# Engineering a nanobody against a TNase-like protein

The target is a TNase-like domain-containing protein, and the sequence shown may be a single domain of it. The site is a surface of helices and adjoining loops, where polar and charged side chains mingle with nonpolar ones. The binder is a nanobody (VHH) of 113 residues.

Target sequence: MYEYKCDITRVVDGDTVDAEIDLGFDIIFKSRIRLYGIDTPESRTSNKDEKARGKLAAKFLSDSILHADNIVVQTKLDKKGKFGRVLGVIVADDVDLNQALIDNYHAVPYTGQSKTLTAQMHQKNKEKLLELGKYEEVTD

Starting nanobody: DVQLVESGGGLVQPGGSLRLSCAASESIASSRWWAWYRQGPGEQRELVAVILRSGEAYYADSVKGRFTISRDNAKNMVYLLMSNLRPEDTAVYYCNRENEPPWGQGTQVTVSS

All structures and binding effects here are computational predictions, with no experimental measurement behind them. Residues are numbered sequentially along each chain, not by an antibody convention.

In the starting model, the nanobody's CDR1 reaches target Asp96, Gln99, Pro109 and Thr111. CDR2 meets Gln99, Pro109, Met121 and Lys124, while CDR3 meets Tyr36, Lys76 and Thr111. Framework residues add contacts with Thr111, Gln113, Leu117 and Gln120. Every mutation is in the nanobody, and each candidate is compared with the template, the best design so far.

## R53G/E56L/Y58W

This triple CDR2 mutation is strongly disfavored by the calculation, and no reliable binding pose emerges. In the template, Arg53 rests against target Gln99, Glu56 grazes target Lys124 and Lys128, and Tyr58 lies against target Met121 and Lys124. The candidate removes a side chain, replaces an acid near the lysines and enlarges a ring, and these effects cannot be separated.

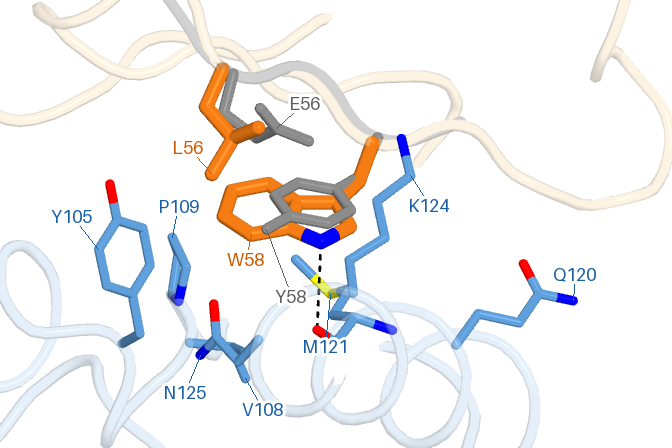
Y58W and E56L near target Pro109, Met121 and Lys124, with old side chains in gray, new ones in orange and target residues in blue. Here and below, any dashes link polar atoms that lie close in one sampled model; the description keeps to bonds found in a majority of the models.

## L52F

L52F is predicted to bind much worse. Leu52 in CDR2 packs against target Pro109, whereas the phenylalanine candidate cannot be placed with confidence. Both side chains are hydrophobic, so the likely difficulty is shape: a rigid ring may not fit where branched leucine does.

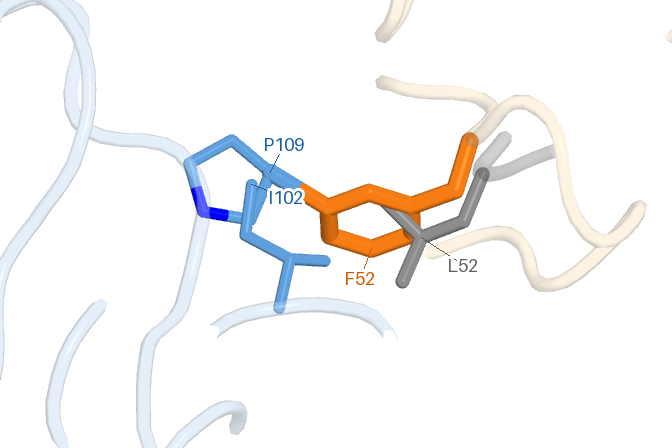
L52F beside target Ile102 and Pro109.

## R53H/E56A/N99K

Together these mutations are expected to reduce affinity sharply, and the pose is again uncertain. Besides altering CDR2, they replace Asn99 of CDR3, which sits against target Thr111. A long, charged lysine may be hard to accommodate there, but either CDR2 mutation could also be responsible.

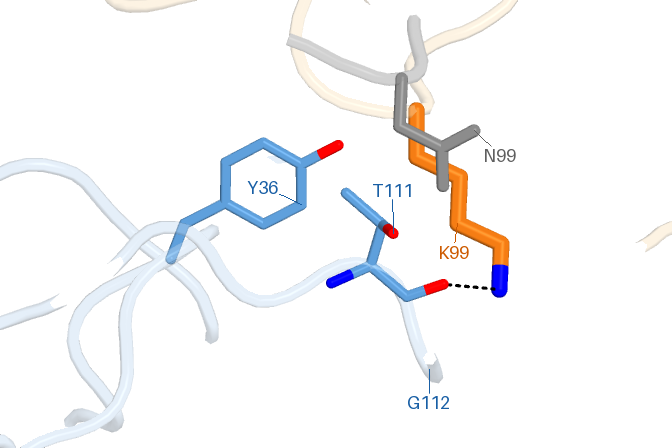
N99K near target Tyr36, Thr111 and Gly112.

## Y59W

The calculation is indifferent to Y59W, and the template stays. Tyrosine and tryptophan alike only skim target Leu117 and Gln120, so the larger ring at the edge of CDR2 apparently finds little to grip.

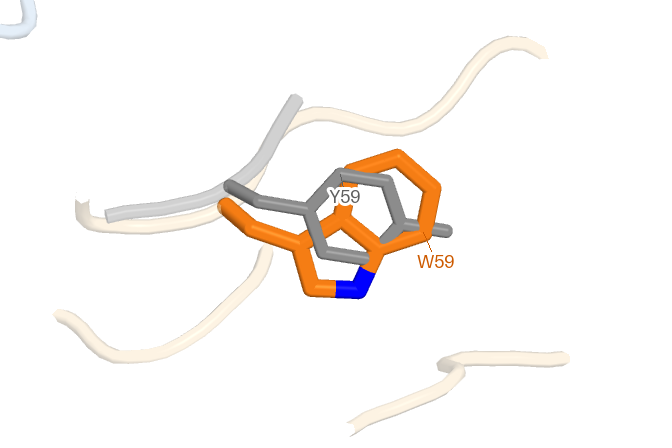
Y59W, with no target residue close enough to be drawn.

## R32E

Reversing this CDR1 charge is disfavored by the calculation. Arg32 forms a salt bridge with target Asp96 and leans on target Gln99; with glutamate, no dependable pose is found. Repulsion from Asp96 is a plausible cause.

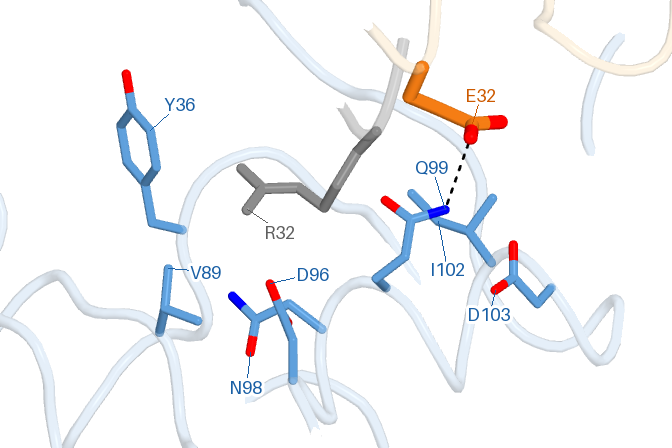
R32E near target Asp96, Asn98, Gln99 and Ile102.

## R53N

Predicted binding is essentially unchanged by R53N, which is not retained. The shorter asparagine hardly reaches target Gln99, against which arginine packs. That contact, and the positive charge, therefore seem to contribute little in this template.

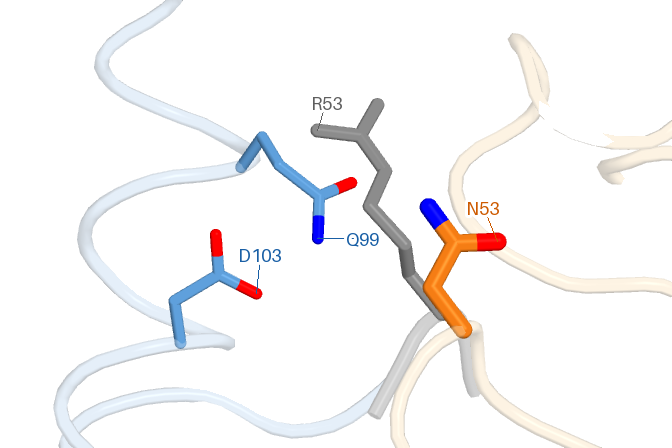
R53N near target Gln99 and Asp103.

## R32T

R32T is expected to enhance affinity and becomes the template. Threonine gives up the salt bridge to target Asp96, but keeps contact with Gln99 and adds packing against Ile102. Elsewhere, binder Glu56 settles against target Lys124 and binder Glu98 hydrogen-bonds to target Gln99, while the Arg53 contact with Gln99 and the hydrogen bond from binder Asp61 to target Gln120 disappear.

Exposed salt bridges often yield little, because water competes for both charges. A neutral side chain that reaches Ile102 appears to be the better bargain.

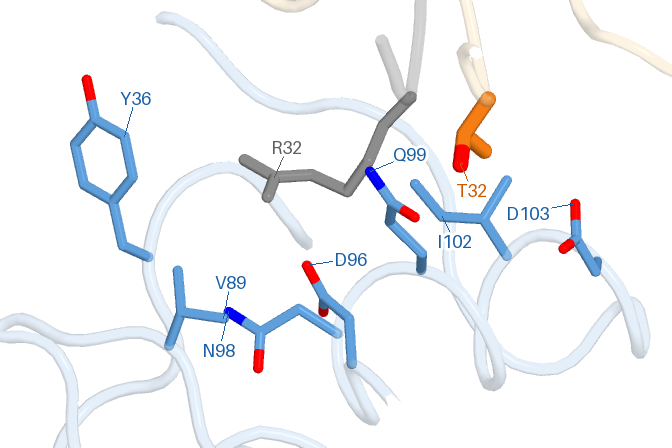
R32T near target Asp96, Gln99 and Ile102.

## T32M/W33F/E100Y

The calculation favors this combination, and all three mutations are carried forward. Flexible, nonpolar Met32 extends threonine's contacts to target Asn98 and makes a backbone hydrogen bond with target Gln99. Phe33 covers target Pro109 and Thr111, as tryptophan does.

In CDR3, Tyr100 trades glutamate's salt bridge with target Lys76 for packing against that lysine, stays against target Tyr36, and hydrogen-bonds to the backbone of target Leu77. Binder Glu98 exchanges its bond to Gln99 for a backbone hydrogen bond with Tyr36, and Arg53 returns to Gln99. This candidate alone cannot show which mutation supplies the gain.

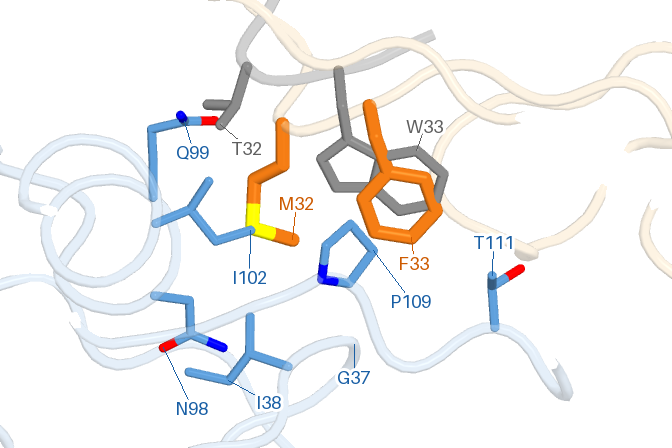
T32M and W33F beside target Asn98, Gln99, Ile102, Pro109 and Thr111.

## Y100E

With glutamate restored, the nanobody is predicted to bind far worse. Glu100 recovers the salt bridge with target Lys76 and both packs against and hydrogen-bonds to target Tyr36. However, the bond to the Leu77 backbone is lost, as is a backbone hydrogen bond between binder Asn99 and Tyr36.

This reversion isolates the value of Tyr100 in the present template. Its ring probably shields the nonpolar parts of Tyr36 and Lys76 while holding a hydroxyl within reach of the target backbone.

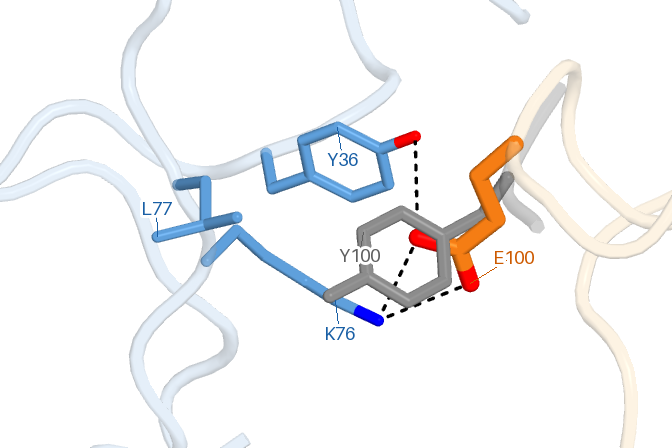
Y100E among target Tyr36, Lys76 and Leu77.

## Y58I

Y58I is expected to reduce affinity. Tyrosine spans target Met121 and Lys124, but isoleucine touches only Met121. Binder Glu56 also leaves Lys124, and binder Lys64 loses a hydrogen bond to target Gln120. Hydrophobicity alone seems insufficient here; the reach of the flat ring probably matters.

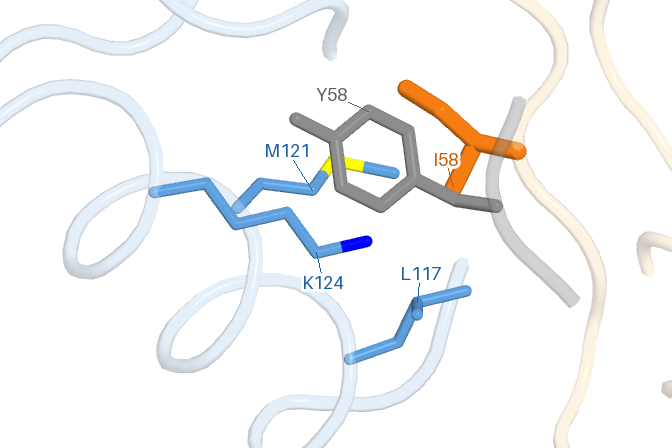
Y58I near target Leu117, Met121 and Lys124.

## N99Q

N99Q makes no appreciable difference to predicted binding, so Asn99 stays. The glutamine keeps the backbone hydrogen bond with target Tyr36 and the packing on target Thr111, and adds a hydrogen bond to Thr111. Meanwhile Met32 loses its backbone bond with target Gln99, and Arg53 loses a salt bridge it makes with target Asp103 in the template. A local gain may thus be offset elsewhere.

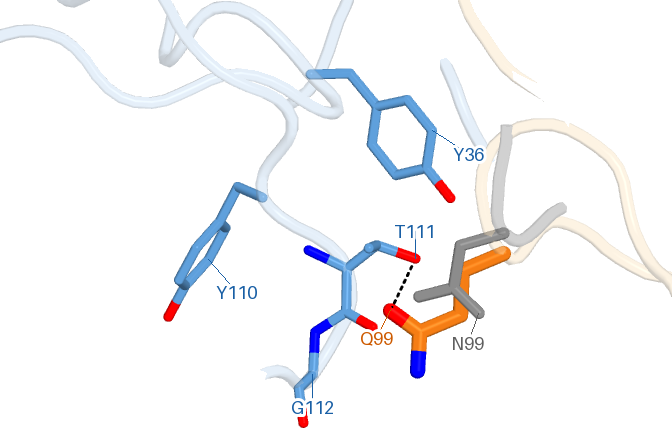
N99Q near target Tyr36, Tyr110 and Thr111.

## F33A/E98D/N99D

This candidate is heavily disfavored by the calculation. Ala33 still touches target Pro109 but no longer reaches Thr111. Binder Asp98 packs against and hydrogen-bonds to target Tyr36, yet the backbone bonds from positions 98 and 99 to that residue are gone. Binder Asp99 shifts from Thr111 to target Gly112, and Tyr100 slips off target Lys76.

A new hydrogen bond from framework Tyr37 to the Thr111 backbone evidently does not compensate. Both the missing ring and the rearranged CDR3 are plausible causes.

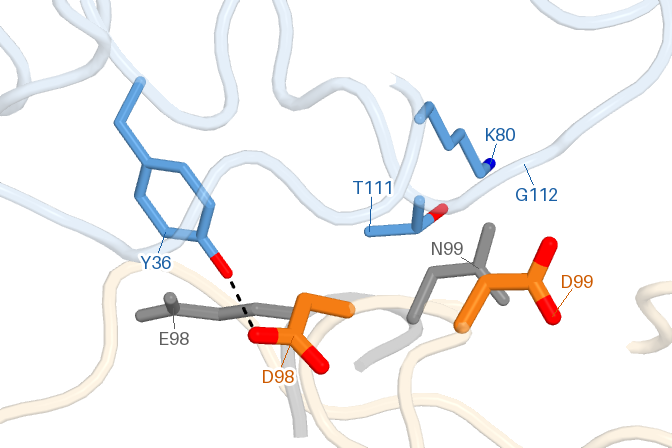
N99D and E98D near target Tyr36, Lys80, Thr111 and Gly112, with the old binder laid onto the new pose.

## S31Y

S31Y is predicted to bind about as well as the template and is set aside. Like serine, the tyrosine merely brushes target Gln99, which suggests that this CDR1 position is too peripheral for extra bulk to help.

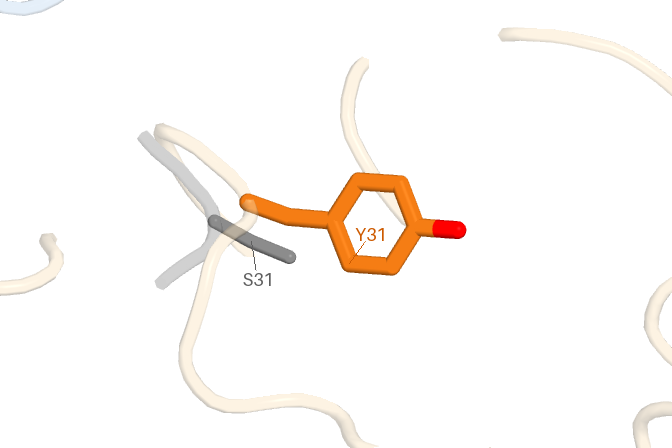
S31Y, with no target residue near enough to appear.

## S30E/F33L/R53K

A large loss of affinity is predicted for this set, which yields no trustworthy pose. In the template, Ser30 scarcely meets target Gln99, Phe33 covers target Pro109 and Thr111, and Arg53 engages target Gln99 and Asp103. Losing the aromatic ring may matter, as may adding an acid near the target's aspartates, but neither is tested alone.

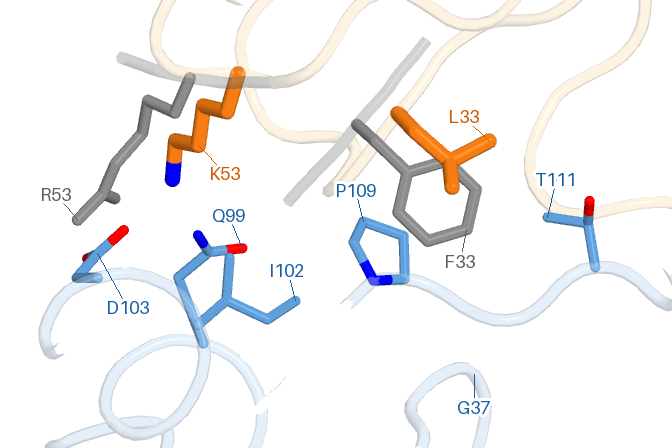
F33L and R53K near target Gln99, Asp103, Pro109 and Thr111.

## N99G

N99G is favored by the calculation and becomes the template. Glycine gives up the packing on target Thr111 but preserves the backbone hydrogen bond with target Tyr36. Met32 gains contact with target Gly37, and binder Arg53 and Asp61 hydrogen-bond to target Gln99 and Gln120, respectively. Lost are the Met32 backbone bond, the salt bridge from Arg53 to Asp103 and the Glu56 contact with Lys124.

These exchanges do not clearly explain the gain. Glycine's backbone freedom may let CDR3 sit more comfortably.

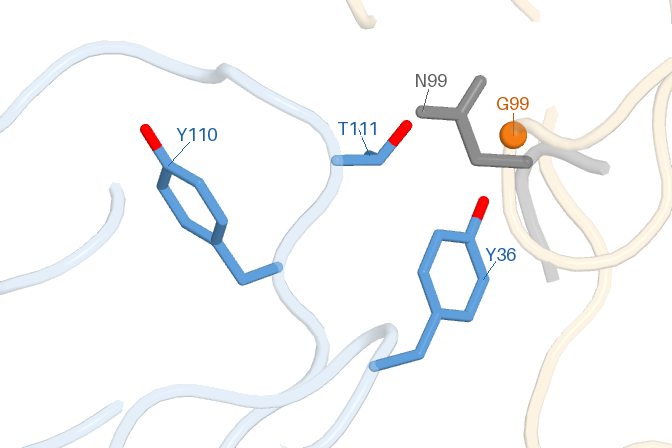
N99G beside target Tyr36, Tyr110 and Thr111.

## The resulting design

The best design carries R32M/W33F/N99G/E100Y. It is predicted to bind far better than the starting nanobody, and its interface is modelled with confidence.

Final nanobody: DVQLVESGGGLVQPGGSLRLSCAASESIASSMFWAWYRQGPGEQRELVAVILRSGEAYYADSVKGRFTISRDNAKNMVYLLMSNLRPEDTAVYYCNREGYPPWGQGTQVTVSS

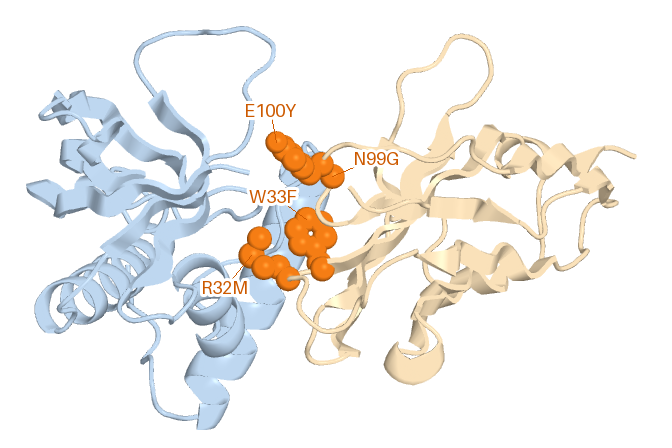
The final complex, with the target in pale blue, the nanobody in pale orange and side chains that differ from the start as orange spheres.

## What the target wants from a binder

The predictions favor close packing by neutral side chains over the starting salt bridges. At binder position 32, they favor an uncharged residue that reaches target Ile102; methionine also covers Gly37, Ile38, Asn98 and Gln99. At position 100, they favor tyrosine, lying against target Tyr36 and Lys76 and bonding to the Leu77 backbone. Binder positions 98 and 99 hold Tyr36 through backbone hydrogen bonds, with glycine preferred at 99.

Target Pro109 gathers binder Phe33, Val50, Leu52 and Tyr58, the last extending to Met121 and Lys124. An aromatic ring at 33 seems advisable, although smaller residues are tested only in combinations. The framework completes the interface, with Tyr37 and Leu47 at target Thr111, and Asp61 and Lys64 at target Gln120.

The calculations argue against glutamate at 32 or 100, phenylalanine at 52 and isoleucine at 58. Larger rings at the peripheral positions 31 and 59 bring no predicted benefit.